The target is a transcriptional regulator from an unclassified Caulobacter.

Target sequence: MPRRDDPGFDDDIVRFVVSDLRTVWALELLLLMKGAPDRVWTDVALTAELRANLGMVGEILKRLQTLGLAVCDGEGWAYRAANAELDALCARTEGAYRQKPFAMISLIGRGHDALRDLADAFRLKGKEP

Starting binder: QESYEERAERLFQRLASRFFRYNGLKPENGKYSFEEAAKKYPEYRKDFKEAAEVMMAEMEAAQ

Computed backbone of the complex, before any changes:
């Protein structure tokens, strides 16, 4: 039974996807790499697989590295969780996403709306058409 | 050279495929059409549209 404004995700999962990953594209990139843990990917290959853009993929990869979820090993990028707690969080997040994908995407998008509203207020203060 | 509409449809196909596979549904002709998905599961039409819009907005913001 779905919840109207609370999809029932654990608080740490909510913080992870809204605050750490921040975009659905980052979640999708993470899970793509996690799903092929023995594969090393170039940013170009990841971009092609996701049908994304290279700039966005590059930014996401650096974010995942900072979070301790990806490593760059001279030949490319691979999933590597810095510790078992992070690895378990990714697995639980993957499970939650598979069970309620639209709720999770909506949750992430609502986080954008809050940030977008703040950015729009700032931009309107100094905006020129 | 993918138009905005073509990218939105591709993202929709990706989301529909994930959704239907998790629910044990098989794609017709190897892919899920938006029209067929919306007809078969009209209660998710808004969800599919909103999900694609979130991902397109994220891509545009990243430029």
């Amino acid at each position: 039974m779905p919840r109207r404004d609370d999809p029932g995700f654990d608080d740490d999962i909510v913080r992870f996807v809204v605050s750490d990953l921040r975009t659905v594209w980052a979640l999708e990139l993470l899970l793509l790499m996690k799903g092929a843990p023995d594969r090393v990917w170039t940013d170009v290959a990841l971009t092609a697989e996701l049908r994304a853009n290279l700039g966005m993929v590059g930014e996401i990869l650096k974010r995942l590295q900072t979070l301790g979820l990806a490593v760059c090993d001279g030949e490319g990028w691979a999933y590597r969780a810095a510790n078992a707690e992070l690895d378990a969080l990714c697995a639980r997040t993957e499970g939650a996403y598979r069970q309620k994908p639209f709720a999770m995407i909506s949750l992430i998008g609502r986080g954008h709306d809050a940030l977008r509203d703040l950015a729009d207020a700032f931009r309107l203060k100094g905006k020129e058409p | 050279q993918e138009s905005y509409e073509e990218r939105a449809e591709r993202l929709f196909q990706r989301l529909a495929s994930r959704f239907f596979r998790y629910n044990g549904l098989k794609p017709e002709n190897g892919k899920y059409s938006f029209e067929e998905a919306a007809k078969k599961y009209p209660e998710y039409r808004k969800d599919f549209k909103e999900a694609a819009e979130v991902m397109m907005a994220e891509m545009e913001a990243a430029q």

All structures and binding changes here are computed from predicted interfaces, not measured.

## Mutant 1

E to K at position 50 of the binder is predicted to be harmless. The glutamate has no stable target contact and the lysine only grazes target S106, which may explain why reversing the charge matters little. The starting binder remains the reference, the best design so far.

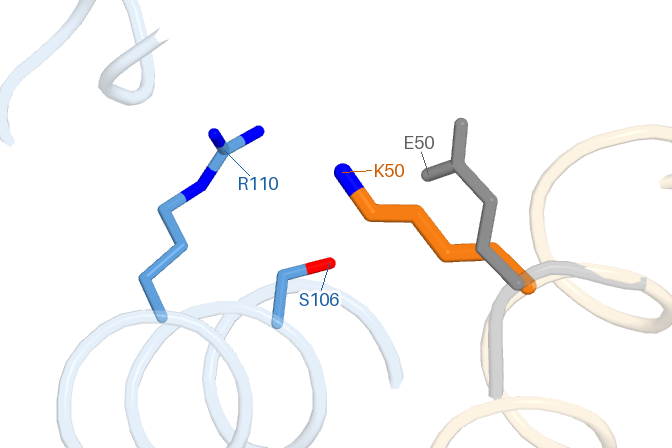
E to K at position 50 near target S106 and R110, with the old side chain gray, the new one orange and target residues blue. Each close-up shows one of several predicted models, with close polar atoms joined by dashes; some don't hold up in repeat predictions, and the text doesn't count them.

## Mutant 2

R to Y at position 10, D to E at position 47 and M to I at position 55 are together predicted to be harmless. Tyrosine removes a positive charge beside target R51 and hydrogen-bonds to the target backbone at E49 instead of L50 and R51. Binder E47 still meets target F102, while I55 keeps target W25 but loses V24. Gains and losses may cancel, and the reference stands.

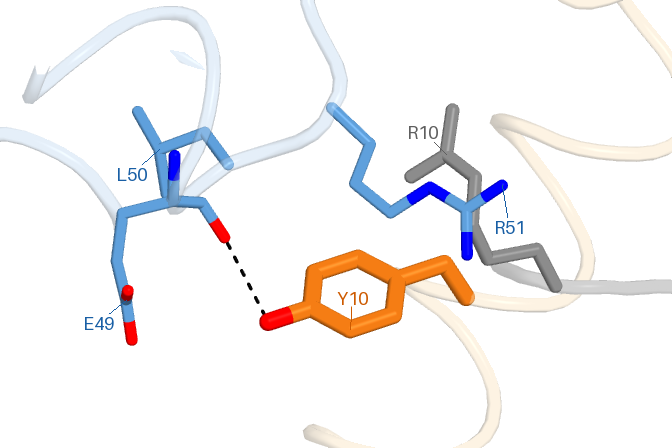
R to Y at position 10, with target E49, L50 and R51.

## Mutant 3

Combining R to M at position 10 with E to I at position 58 is predicted to be very harmful, and neither is kept. The mutant cannot be placed reliably on the target. Isoleucine cannot form the hydrogen bonds that binder E58 makes to target H112 and the backbone of V24 and W25, a plausible cause, although losing binder R10 may contribute.

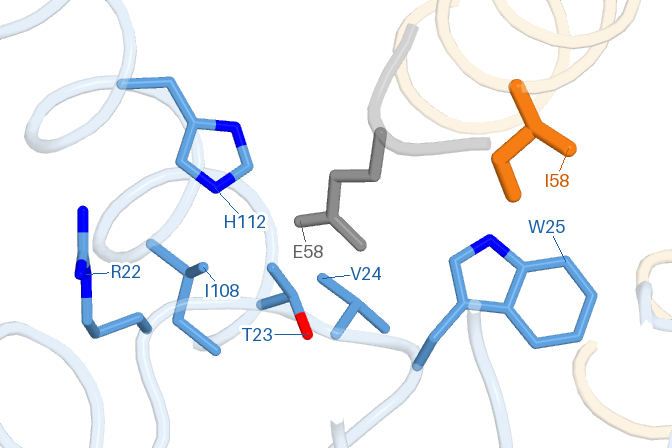
E to I at position 58, overlaid on the reference pose near target V24, W25 and H112.

## Mutant 4

L to I at position 15 is predicted to be harmless. The side chain trades a glancing contact with target I105 for packing against F102, apparently an even hydrophobic exchange. The reference is unchanged.

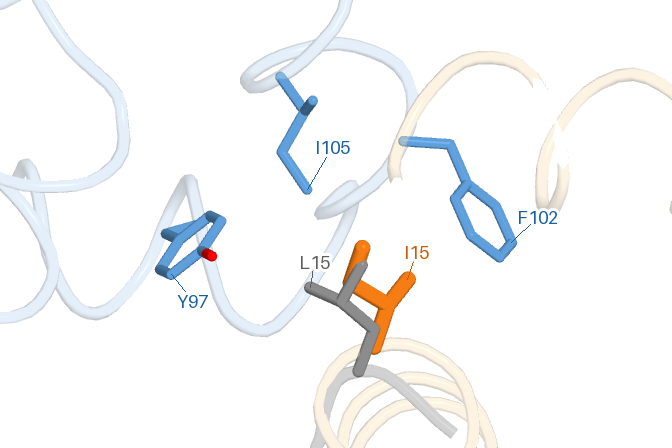
L to I at position 15, with target Y97, F102 and I105.

## Mutant 5

L to M at position 11, L to V at position 15 and M to I at position 55 are jointly predicted to be very helpful, and this mutant becomes the reference. The flexible M11 reaches target E28 as well as W25, V15 lies against target F102 and I105, and I55 preserves the contacts with target V24 and W25.

Elsewhere, binder E2 gains a salt bridge to target R51, and binder R7 engages R51 and the target's A52 backbone, while binder R10 loses its hydrogen bond to R51. A better hydrophobic fit is plausible, but no single mutation can be credited.

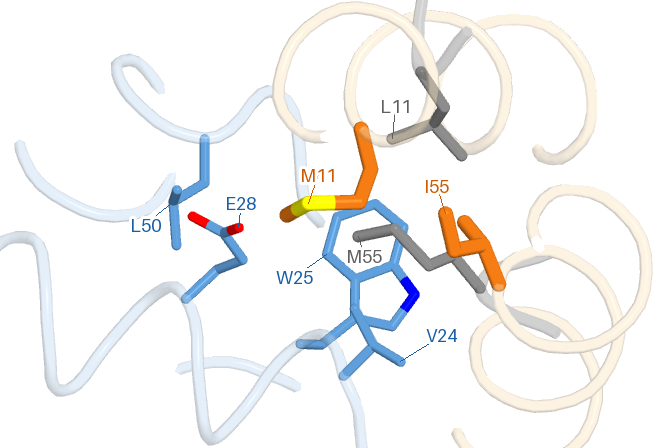
M to I at position 55 and L to M at position 11, with target V24, W25 and E28.

## Mutant 6

E to N at position 50 with E to R at position 58 is predicted to be very harmful and is discarded. In the reference, E50 hydrogen-bonds to target S106, and E58 to the backbone of target V24 and W25. The mutant's binding geometry is uncertain, but arginine, a hydrogen-bond donor, probably cannot replace the acceptor at position 58.

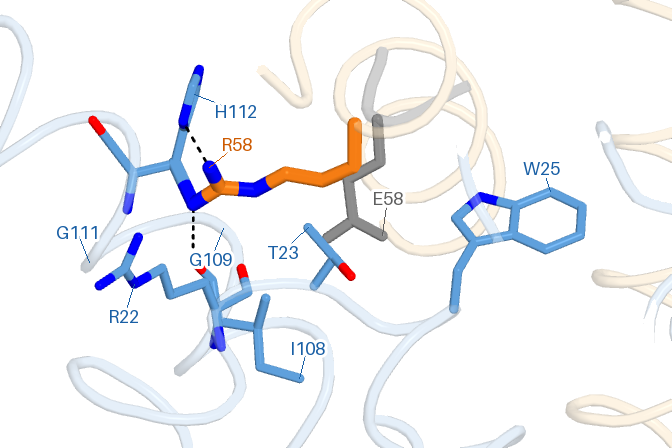
E to R at position 58, with target T23, W25 and H112.

## Mutant 7

R to T at position 10, R to K at position 18 and F to N at position 48 are predicted to be harmful as a set and are not retained. The contacts do not explain this: T10 still touches target R51, K18 keeps the salt bridge to target E28, and N48 meets target F102. One possibility is that a small polar amide covers F102 less well than an aromatic ring.

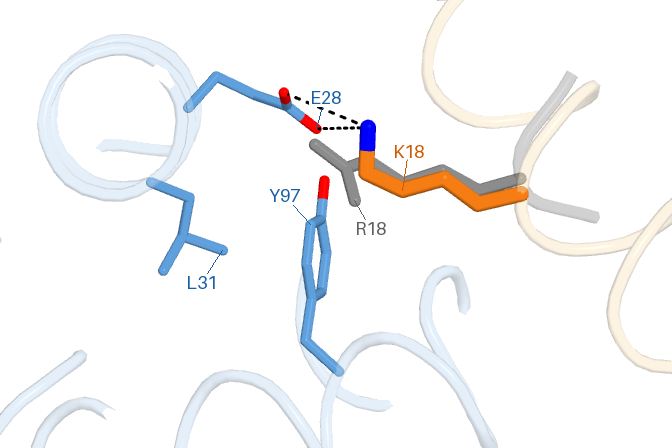
R to K at position 18, with target E28, L31 and Y97.

## Mutant 8

M to L at position 11 plus I to L at position 55 is predicted to be very harmful, so the reference holds. L11 keeps target W25 but loses E28, while L55 makes the same contacts as isoleucine. Binder R7 also disengages from target R51 and A52. Side-chain shape around target W25 appears to matter beyond hydrophobicity, though the two effects are not separated.

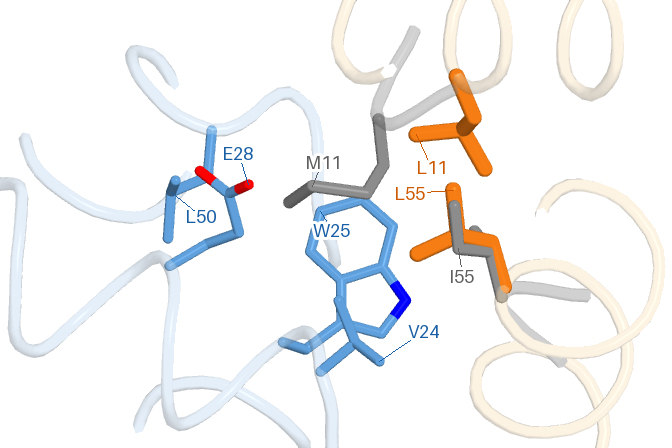
I to L at position 55 and M to L at position 11, with target V24, W25 and E28.

## Mutant 9

Alone, R to Y at position 10 is predicted to be helpful and enters the reference. Tyrosine rests against target L50 and R51, probably relieving repulsion between two arginines while adding packing. The same mutation brings no net gain in mutant 2, suggesting that its benefit depends on the surrounding sequence.

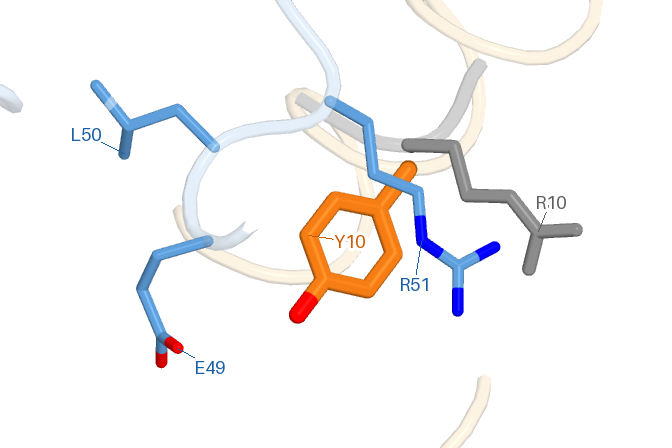
R to Y at position 10, with target E49, L50 and R51.

## Mutant 10

Y to Q at position 22, E to L at position 58 and Q to N at position 63 are together predicted to be harmful and are dropped. Q22 only brushes target R98 and Q99, where tyrosine packs, and position 63 stays marginal to target N53. L58 still touches target V24, W25 and H112 but forms no hydrogen bonds, and binder I55 loses its backbone bond to W25. Both the lost ring and the lost polar contacts may contribute.

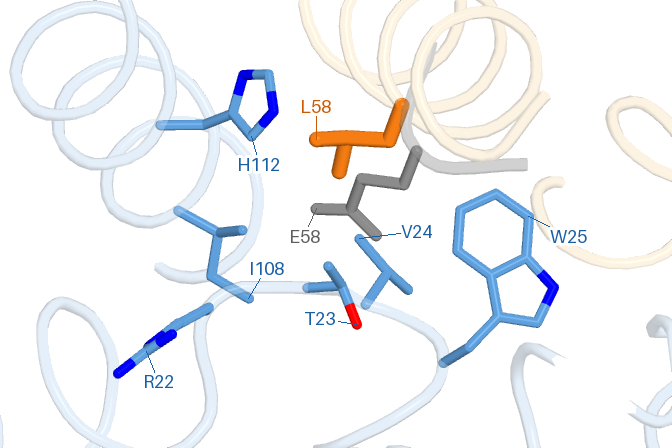
E to L at position 58, with target V24, W25 and H112.

## Mutant 11

E to L at position 2 with Y to L at position 32 is predicted to be helpful, and both loop mutations join the reference. Binder E2 no longer has a stable target contact at this stage, whereas L2 packs against target R51, whose side chain has a nonpolar stem. Position 32 has no lasting target contact either way, but an indirect contribution cannot be excluded.

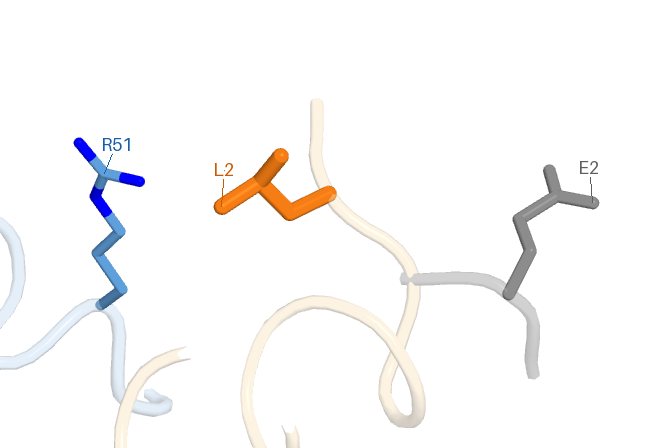
E to L at position 2 beside target R51, with the old binder overlaid on the new pose.

## Mutant 12

Pairing F to H at position 19 with A to S at position 62 is predicted to be harmful. H19 touches target P101 in addition to F102, and S62 adds a hydrogen bond to target N53 while staying against M56. The added contacts do not account for the decline, and neither mutation is kept.

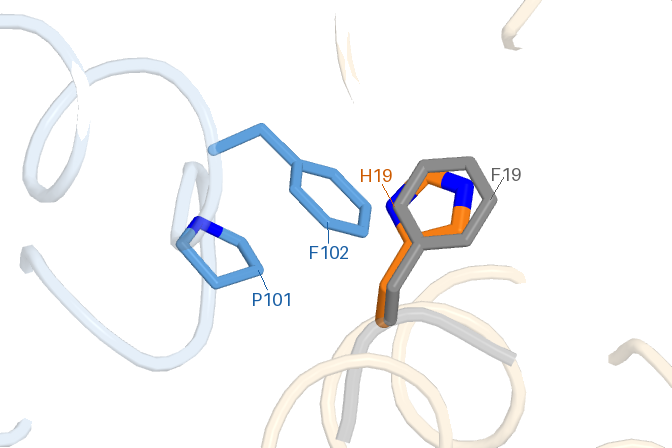
F to H at position 19, with target P101 and F102.

## Mutant 13

By itself, F to H at position 19 is also predicted to be harmful, so the reference retains phenylalanine. Histidine again contacts target P101 and F102, and the penalty arises without the serine. This nonpolar patch likely prefers a hydrophobic ring to a polar imidazole.

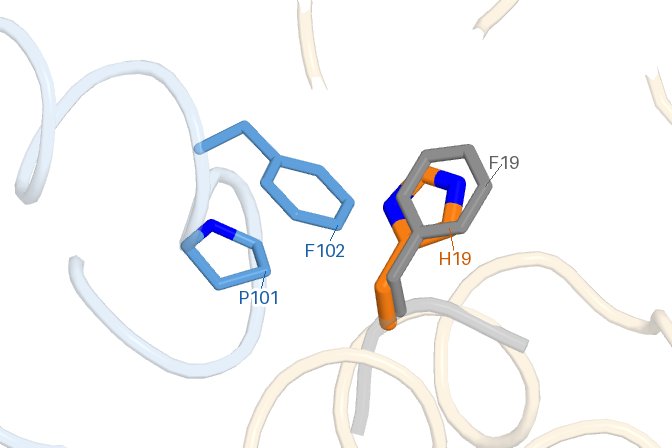
F to H at position 19, beside target P101 and F102.

## Mutant 14

V to I at position 54 is predicted to be harmless. Both residues lie against target I105 and G109, so the extra carbon seems to fit without reaching a new partner. The reference keeps valine.

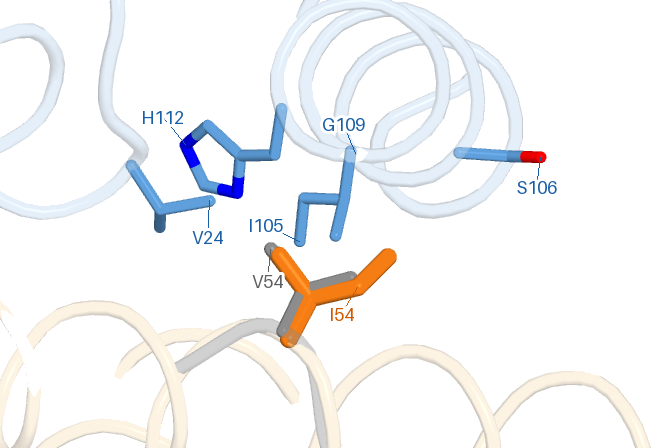
V to I at position 54, with target I105 and G109.

## Mutant 15

I to Y at position 55 and E to F at position 58 are jointly predicted to be very harmful and are rejected. The binder shifts on the target, and position 55 loses its hold on target V24 and W25. F58 meets target V24 and I105 but lacks the glutamate's hydrogen bonds. Two large rings may be more than this site accommodates.

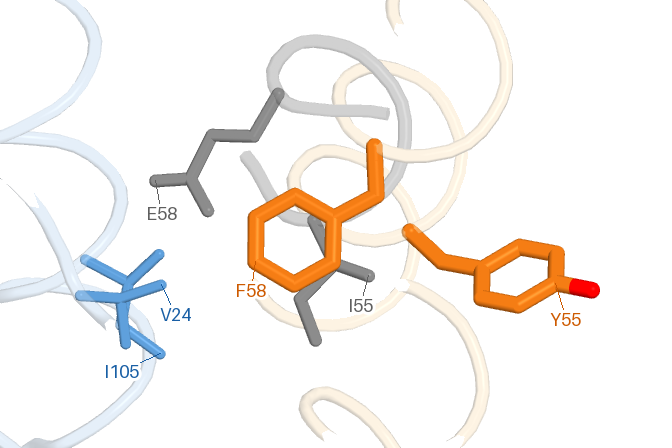
E to F at position 58 and I to Y at position 55 near target V24 and I105, with the old binder overlaid on the new pose.

## Mutant 16

E to K at position 60 is predicted to be harmless and leaves the reference unchanged. Neither residue makes a persistent target contact, which probably explains the tolerance of either charge.

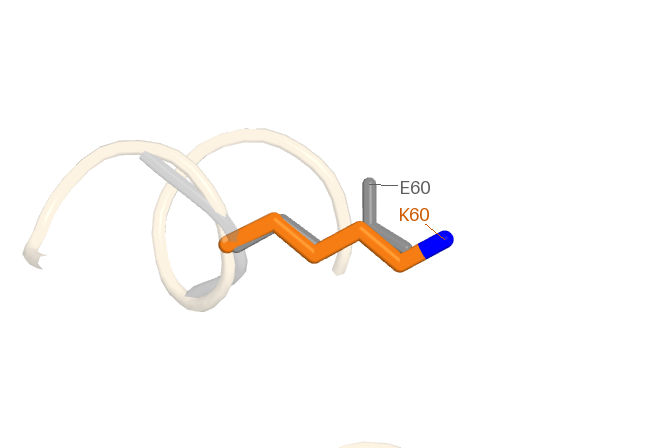
E to K at position 60, with no target residue close enough to draw.

## Mutant 17

A to T at position 16 is predicted to be helpful and is adopted. Alanine scarcely reaches target F102, whereas the larger, branched threonine packs against it. This apparently outweighs the loss of contacts between binder V15 and target F102 and between binder R18 and target Y97.

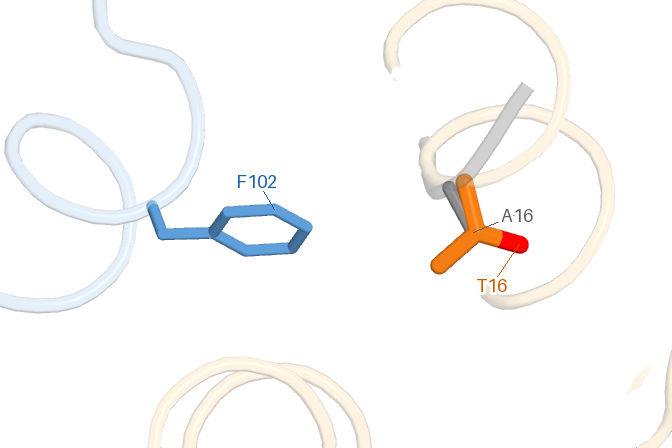
A to T at position 16, with target F102.

## Final design

Mutant 17 is the best design overall and is predicted to bind far better than the start. It carries L2, Y10, M11, V15, T16, L32 and I55.

Final binder: QLSYEERAEYMFQRVTSRFFRYNGLKPENGKLSFEEAAKKYPEYRKDFKEAAEVIMAEMEAAQ

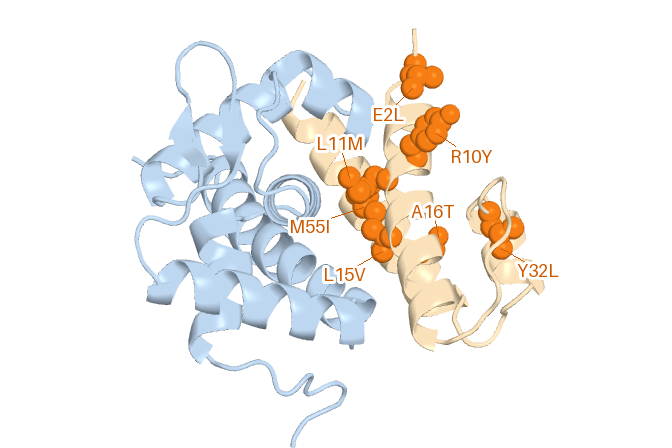
The final complex, with the target pale blue, the binder pale orange and side chains that differ from the start as orange spheres.

The predictions favor a largely hydrophobic face on binder helices 1 and 3, with a few polar anchors. Around target V24 and W25, they favor M11 and I55 together with a glutamate at position 58 that hydrogen-bonds to the target backbone. Every mutant replacing E58 fares worse, although each carries other mutations. Target F102 and I105 are covered by binder V15, T16, F19, F48, A51 and V54, with phenylalanine preferred to histidine at position 19. Near target R51, uncharged packing residues are favored at position 10 and probably position 2. Binder R14 and R18 supply salt bridges to target E28, though neither is tested alone.

Charge reversal is tolerated at binder positions 50 and 60. The predictions argue against replacing E58, putting polar residues in place of the rings facing target F102, and pairing leucines at positions 11 and 55 or bulky aromatics at positions 55 and 58.